Shaping a minibinder against a bacterial CheW-like domain

The surface that the binder covered, on a bacterial CheW-like domain-containing protein, had three parts: a largely hydrophobic patch on the strands, a long loop on one side, and a helix bearing charged residues on the other. The binder was an 83-residue, three-helix miniprotein. Every structure and binding outcome here was a computational prediction, and none came from an assay.

Target sequence: MKPERNNNFQYITFRLARNLMGVDILDIREIIPCTRVTRIHLAPGFVMGLMNLRGRILTILDIAVLMGLEKQGKNSHSHIIVFKNTNVGFAVDQIGDLFDTGREKIESIPVNIDPRIQKYSDTIINLPDGVIMILNAGKIIACIRTEARALKEDL

Starting binder: SKELKELMEKYAEEFGKIAVELIMLFDKEASLEKKLESFKKTMIEAMAEMIKEEMPNVDEEEMEKELEKLAEEVKEELKKELQ

In silico complex, binder last:
């Protein structure tokens, strides 16, 4: 029997370039192989393109590029993390393990971190041999919506 | 064909759900008209691939003609919404 600690906080971990990241498992609709993505001509480098998931059109973001991390080639991405309540997916380099932790291991992200990363991450988990940076998928997606709303106001 | 038009309408609806967010992600220095034209081109290319996967024997000339017409309509709708 596995007692008391398994139900605190759960994250799916993944790699973006050399960085270990995590997202709350409760935000994930599904994780799929990164296979076919249709390129978009005038799109910024962090927009990989469009993917058809059973008739739904997803916009696939290269999150490593968005956050200014070292970019790999197209074929370096192994999976897409698809989130609930959105048509956005995050391309990641490698899916890691489910990570369970207690609240005591979750710390606020340091204030001196690159603003681009700090914009999308509120917390970290310190490990003896590294750190897991917890991304807030809602903030990333909301930033996209904020840019769309601001453009409408300027028009 | 009837099957082609039904499939195109389904995918156009899905493209409508992502259009504004995607256009806002384009190069901010590009004009709205250039962004809309790039979206239209992307929509045609992606939908053509999706349709050929479901209807391998589709008349490609008919498909391309209908996609151009539909994508232009979507582009004009988006232009009104974003202006």
């Amino acid at each position: 029997m596995k007692p008391e600690r398994n139900n605190n906080f759960q994250y799916i971990t993944f790699r973006l370039a050399r960085n270990l990241m995590g997202v709350d498992i409760l935000d994930i609709r599904e994780i799929i192989p990164c296979t076919r993505v249709t390129r978009i001509h005038l799109a910024p480098g962090f927009v990989m393109g469009l993917m058809n998931l059973r008739g739904r059109i997803l916009t696939i973001l290269d999150i490593a590029v968005l956050m200014g991390l070292e970019k790999q080639g197209k074929n370096s991405h192994s999976h897409i993390i698809v989130f609930k309540n959105t048509n956005v997916g995050f391309a990641v380099d490698q899916i890691g393990d489910l990570f369970d932790t207690g609240r005591e291991k979750i710390e606020s992200i340091p204030v001196n971190i690159d603003p681009r990363i700090q914009k999308y991450s509120d917390t970290i988990i310190n490990l003896p041999d590294g750190v897991i940076m917890i991304l807030n998928a809602g903030k990333i997606i909301a930033c996209i919506r904020t840019e769309a709303r601001a453009l409408k106001e300027d028009l | 064909s009837k099957e082609l038009k039904e499939l195109m309408e389904k995918y156009a609806e899905e493209f409508g759900k992502i259009a504004v967010e995607l256009i806002m992600l384009f190069d901010k220095e590009a004009s709205l008209e250039k962004k809309l034209e790039s979206f239209k081109k992307t929509m045609i290319e992606a939908m053509a691939e999706m349709i050929k996967e479901e209807m391998p024997n589709v008349d490609e000339e008919e498909m391309e003609k209908e996609l151009e017409k539909l994508a232009e309509e979507v582009k004009e709708e988006l232009k009104k919404e974003l202006q």

In the starting model, the binder's first helix lay across the target's Leu50 and Ile57 and reached the target helix around Arg145. Its second helix followed the target loop from Thr38 to Leu42. Each design was built on, and compared with, the best so far, which we call the working design.

We began with Phe15 to Arg and Glu45 to Gln. The binder's Phe15 had rested on the target's Leu50 and Ile57, while Glu45 had no lasting contact. The result was a large predicted loss, and the binder could no longer be placed reliably. Forcing a charge onto a hydrophobic patch was the likeliest cause, although the substitutions were not separated.

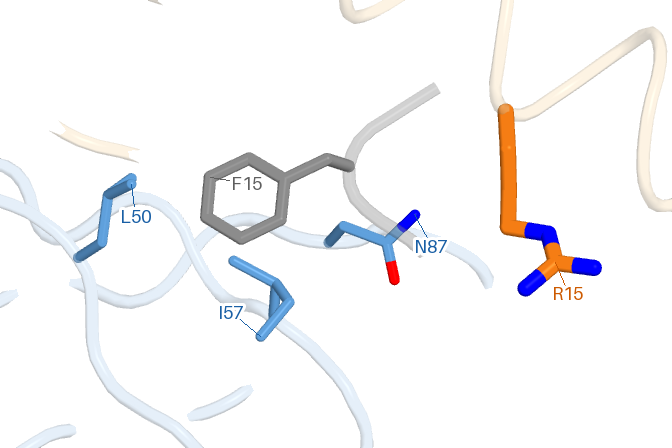
Phe15 to Arg, overlaid on the earlier pose near Leu50, Ile57 and Asn87, with the old side chain gray, the new one orange and target residues blue. Only one of the repeated predictions is pictured each time, with dashes for its possible hydrogen bonds; the text follows the consensus of the predictions, so the two can differ.

Next came Gln83 to Leu, at the binder's C-terminus, which had no regular hold on the target. Predicted binding was essentially unchanged. Leucine found no partner either, so the starting sequence remained the working design.

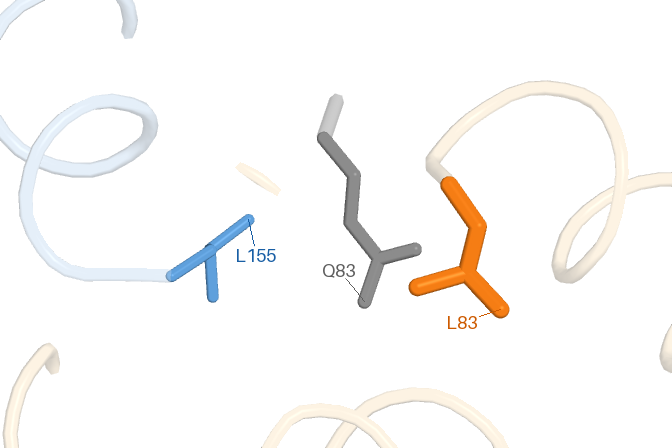
Gln83 to Leu, shown with the target's Leu155.

Glu14 to Asp was paired with Glu45 to Leu. Glu14, in the first helix, had brushed the target's Gly55, Arg56 and Ile57, and Glu45 had been free. The calculation disfavored the pair. Asp14 leaned on Ile57 and Leu45 engaged nothing, while the binder's Ile18 lost both Leu50 and Ile57. That loosening over the hydrophobic patch may have been the cost.

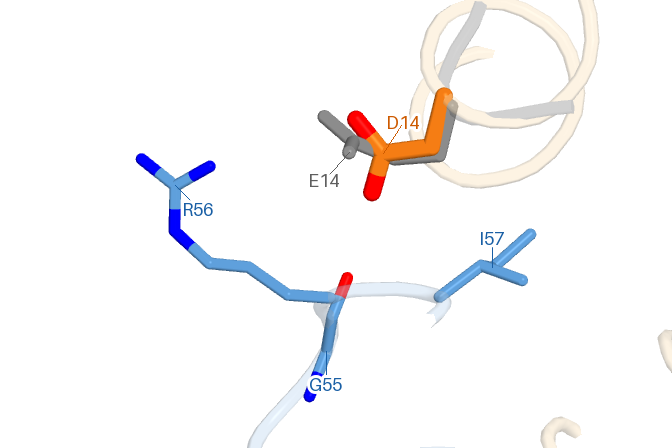
Glu14 to Asp, beside the target's Gly55, Arg56 and Ile57.

Leu25 to Arg changed a first-helix residue that sat against the target's Ile144. It was predicted to weaken binding. Arginine still reached Ile144, but it probably fitted this nonpolar spot less well than leucine, and it brought a positive charge near the target's Arg145.

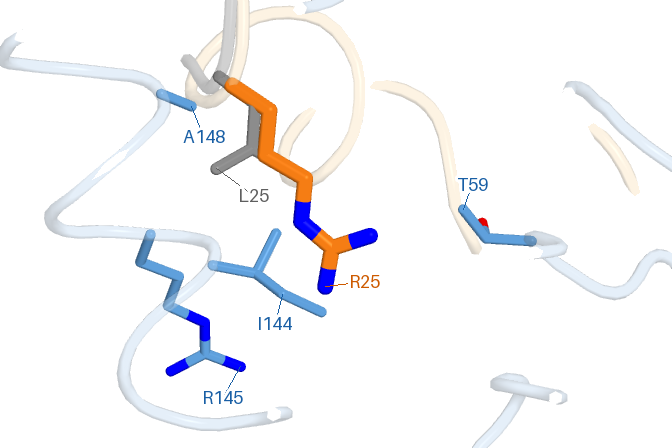
Leu25 to Arg, with the old binder overlaid on the new pose, near the target's Thr59, Ile144, Arg145 and Ala148.

Gln83 to Lys returned to the unengaged C-terminus. The calculation was indifferent. Lysine, like leucine, stayed out of the interface, and it was not kept.

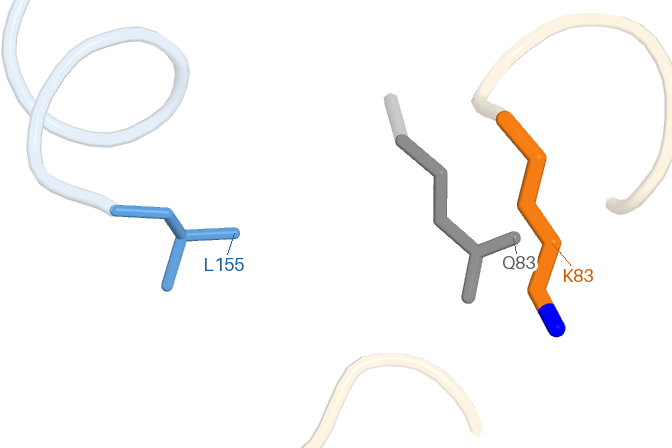
Gln83 to Lys, shown with the target's Leu155.

Lys17 to Arg came with Glu81 to Lys. Lys17 had only grazed the target's Asn87, and Glu81, in the third helix, had no steady partner. There was no clear predicted gain or loss. Neither new side chain held the target. Elsewhere the binder's Ser38 gained a hydrogen bond to the backbone of the target's His41, while Ile18 slipped off Leu50. The working design stayed as it was.

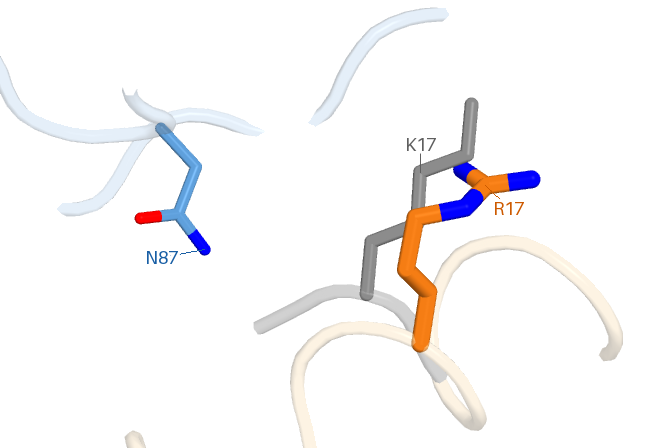
Lys17 to Arg, near the target's Asn87.

Then came Lys10 to Tyr and Met50 to His. Lys10 had skimmed the target's Gly55, and Met50, in the second helix, had covered Asn52 and Ile57. Predicted binding held level. Tyr10 formed a hydrogen bond to the Gly55 backbone, and both His50 and the binder's Tyr11 formed one to Asn52. However, position 50 gave up Ile57, and the binder's Glu49 lost its bond to Thr38. These exchanges may have cancelled, and neither substitution was retained.

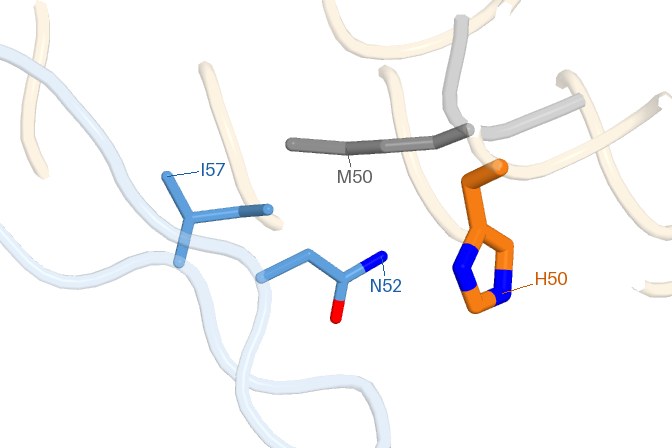
Met50 to His, beside the target's Asn52 and Ile57.

Phe26 to Met altered the loop after the binder's first helix, where the ring had pressed against the target's Ile40, Leu42 and Ala43. This brought a large predicted gain and became the working design. Methionine kept only Leu42, but the binder's Ser38 and Thr42 both formed hydrogen bonds to the backbone of the target's His41. A slimmer, more flexible side chain plausibly let the second helix settle against the target loop.

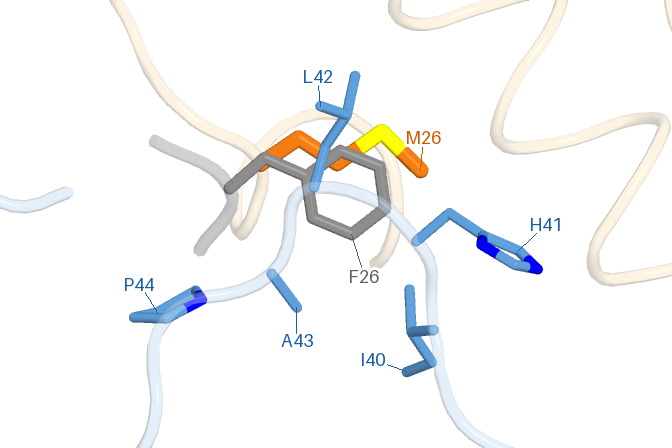
Phe26 to Met, against the target loop from Ile40 to Pro44.

On that background came Tyr11 to Phe and Ile18 to Glu. Tyr11 had lightly touched the target's Asn52, Gly55 and Ile57, and Ile18 had lain on Ile57 and Asn87. The calculation showed no real preference. Phe11 rested on Asn52, while Glu18 left Ile57 and formed a hydrogen bond to Asn87. Position 18 seemed close enough to the patch's polar rim to tolerate a charge. The pair was set aside.

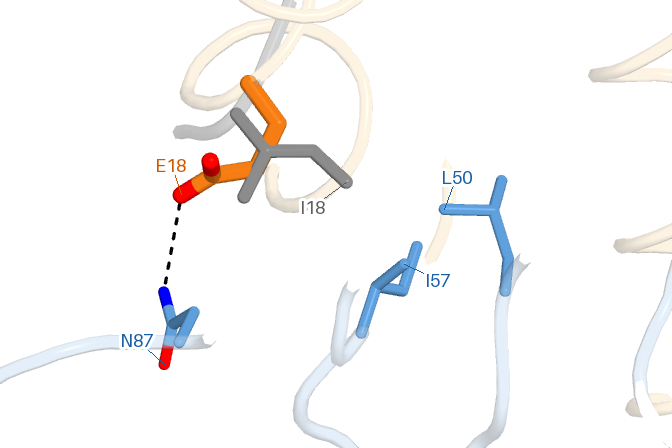
Ile18 to Glu, near the target's Leu50, Ile57 and Asn87.

Phe15 to Glu was combined with Ala46 to Val. Phe15 had covered the target's Leu50 and Ile57, and Ala46, in the second helix, had met Thr38. The calculation strongly disfavored this design. Glu15 retained only Ile57, Val46 extended to Leu50 and Ile57, and the binder's Thr42 and Glu45 lost their hydrogen bonds to His41. Valine may have crowded the interface, but both designs that put a charge at position 15 suggested that the patch needed a hydrophobic cover.

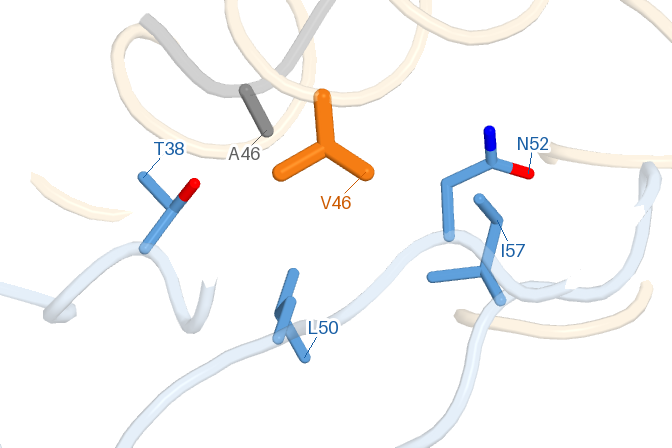
Ala46 to Val, among the target's Thr38, Leu50, Asn52 and Ile57.

Lys28 to Arg went with Glu49 to Gln. In the working design, the loop residue Lys28 had made glancing contact with the target's Glu147, and Glu49 had formed a salt bridge with Arg36. Predicted binding hardly moved. Arg28 lay against Arg149, and Gln49 stayed beside Arg36 while trading the salt bridge for a hydrogen bond to Thr38, perhaps an even exchange. Neither was carried forward.

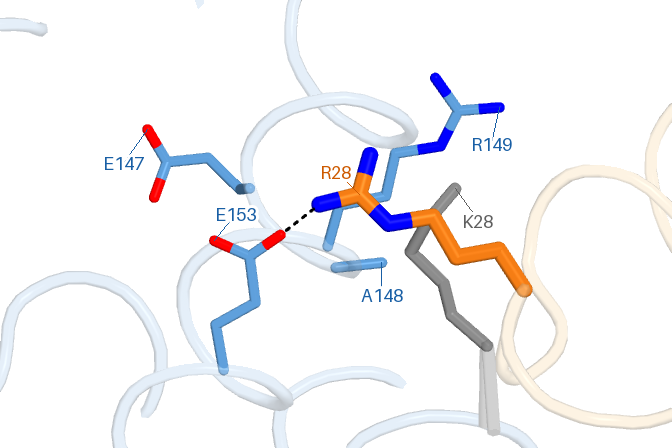
Lys28 to Arg, near the target's Glu147, Ala148, Arg149 and Glu153.

Glu21 to Asp and Met24 to Leu both faced the target helix, where Glu21 had paired with Arg145 and Met24 had touched Glu147. Together they were predicted to strengthen binding, and both entered the working design. Asp21 formed salt bridges with Arg145 and Arg149, Leu24 nestled against Ala148, Arg149 and Lys152, and the binder's Leu25 picked up Ala148. A closer fit to this helix apparently outweighed the loss of hydrogen bonds from Thr42 and Glu45 to the target's His41, though neither substitution could be credited alone.

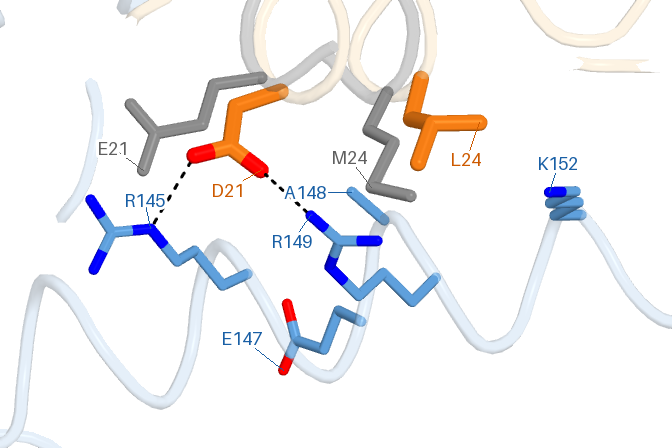
Met24 to Leu and Glu21 to Asp, facing the target's Arg145, Glu147, Ala148, Arg149 and Lys152.

Leu25 to Phe enlarged a side chain that now lay on the target's Ile144 and Ala148. The outcome was a predicted loss. The ring kept Ile144 and reached Val47 and Thr59, but it left Ala148, and the binder's Asp21 lost its salt bridge with Arg149. Taken with the arginine result, this suggested a site suited to a hydrophobic residue of moderate size.

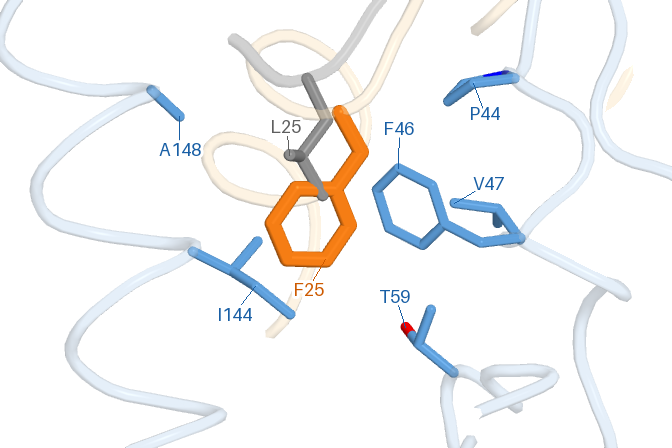
Leu25 to Phe, among the target's Pro44, Phe46, Val47, Thr59, Ile144 and Ala148.

Leu22 to Ile was joined by Leu24 to Val. Leu22 had spanned the target's Ile40, Leu50 and Thr59, and Leu24 had met Ala148, Arg149 and Lys152. The pair was disfavored by the calculation. Ile22 held only Ile40, and Val24 only Ala148. Both new side chains branch close to the backbone and probably lacked leucine's reach, though their separate effects were unknown.

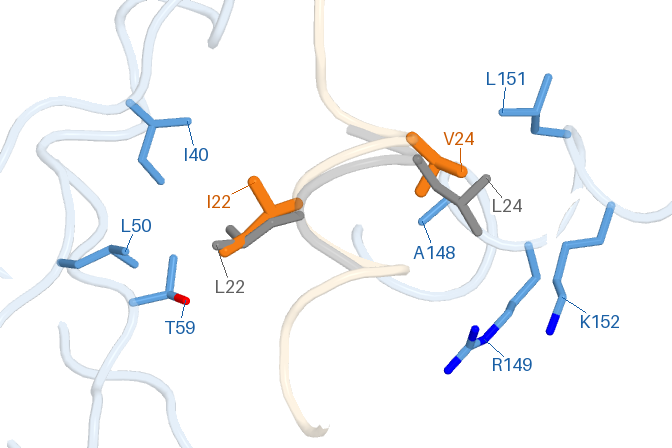
Leu24 to Val and Leu22 to Ile, with the target's Ile40, Leu50, Thr59, Ala148, Arg149 and Lys152.

Gly16 to Phe came with Ser38 to Val. Gly16, in the first helix, had been out of contact, while Ser38 had touched the target's His41 and Leu42 and hydrogen-bonded to the His41 backbone. The calculation favored this design, which became the working design. Val38 kept both neighbors without the hydrogen bond, and Phe16 did not engage the target. Valine may have offered Leu42 a better nonpolar surface, or replacing glycine may have steadied the helix. The contacts did not settle which.

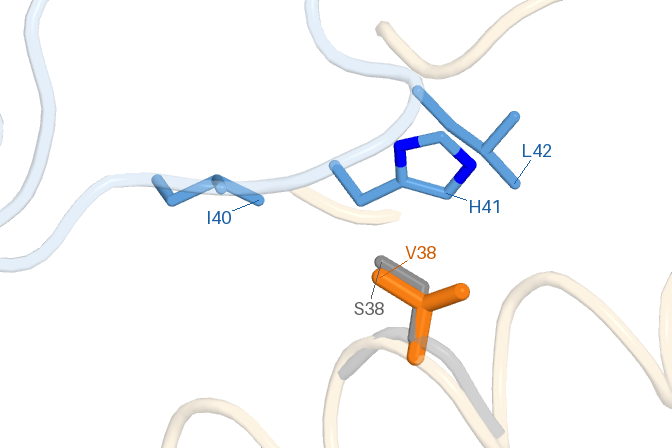
Ser38 to Val, beside the target's Ile40, His41 and Leu42.

Asp21 to Gln replaced the binder's acidic partner for the target's Arg145 and Arg149. Binding was predicted to weaken. Glutamine lay against Ile144 and made neither salt bridge. With only this residue changed, the result pointed to the value of a negative charge here.

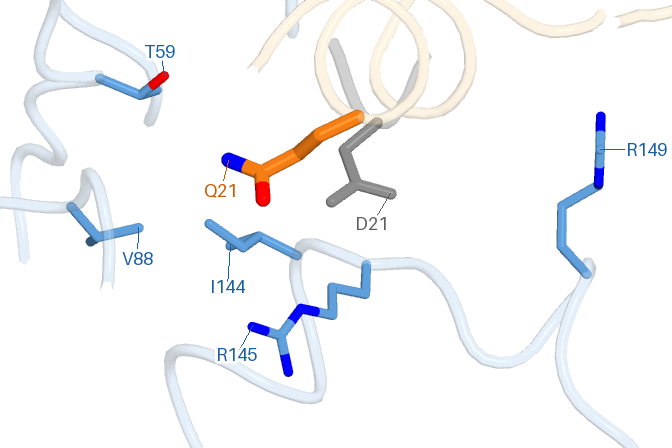
Asp21 to Gln, near the target's Thr59, Ile144, Arg145 and Arg149.

Lys17 to Tyr accompanied Asp21 to Trp. Lys17 had made only faint contact with the target's Asn87, whereas Asp21 had bridged the two arginines. A predicted loss followed. Tyr17 found no partner, and Trp21 lay on Thr59 and Ile144. The binder's Ile18 came off Asn87 and its Leu22 off Leu50. As with glutamine, the missing salt bridges were a likely cause, perhaps compounded by the ring's bulk.

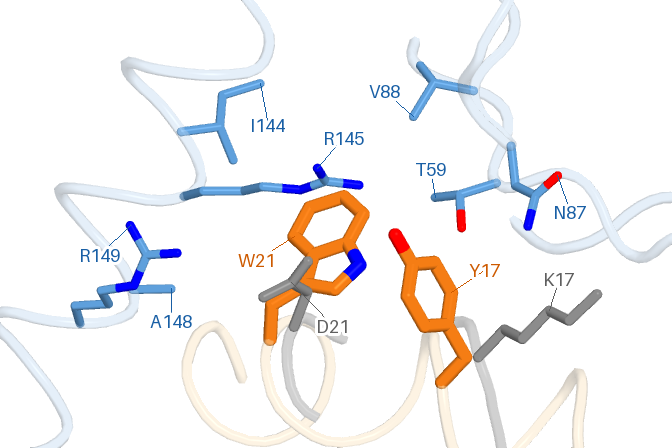
Asp21 to Trp and Lys17 to Tyr, near the target's Thr59, Asn87, Ile144, Arg145 and Arg149.

Glu14 to Asn changed a residue that rested against the target's Arg56. The prediction stayed about the same. Asparagine exchanged that contact for a hydrogen bond to the Gly55 backbone, apparently an even trade, and the working design kept its glutamate.

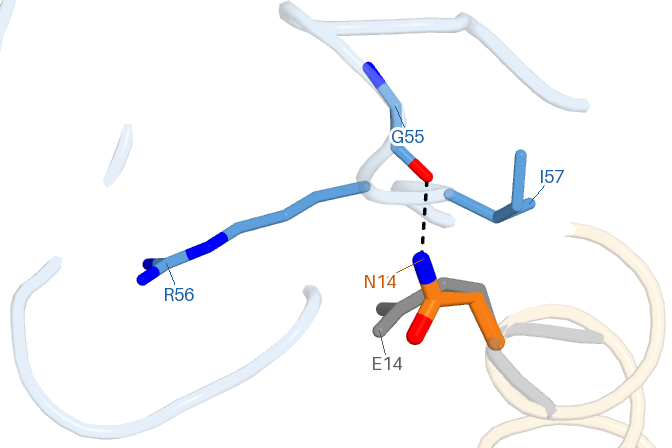
Glu14 to Asn, beside the target's Gly55, Arg56 and Ile57.

The best design overall thus carried Gly16 to Phe, Glu21 to Asp, Met24 to Leu, Phe26 to Met and Ser38 to Val. It showed a large predicted gain over the start, with a confidently modelled interface.

Final binder: SKELKELMEKYAEEFFKIAVDLILLMDKEASLEKKLEVFKKTMIEAMAEMIKEEMPNVDEEEMEKELEKLAEEVKEELKKELQ

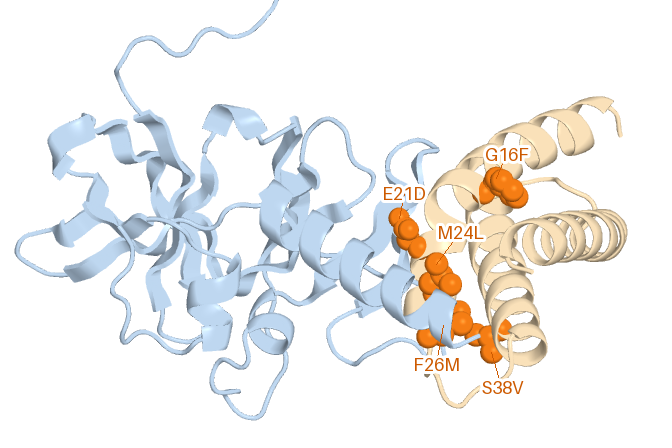
The final complex, with the target pale blue, the binder pale orange and the side chains that differ from the start as orange spheres.

So what did this target want? On its strands, the predictions favored a hydrophobic cover, with the binder's Phe15 over Leu50 and Ile57, and Leu22 reaching Ile40 and Leu50. Along its helix, they favored an aspartate at binder position 21 for Arg145 and Arg149, with leucines at 24 and 25 around Ala148 and Ile144. At its loop, they preferred a flexible methionine to phenylalanine at binder position 26, against Leu42, and they favored Val38 together with Phe16. Binder positions 17 and 83 offered little.

The predictions argued against a charge at binder position 15, a neutral residue at 21, arginine or an aromatic ring at 25, and isoleucine at 22 combined with valine at 24. New hydrogen bonds at the rim brought no clear predicted benefit. What the calculation favored was well-sized nonpolar side chains, with an acid placed to meet the target's two arginines.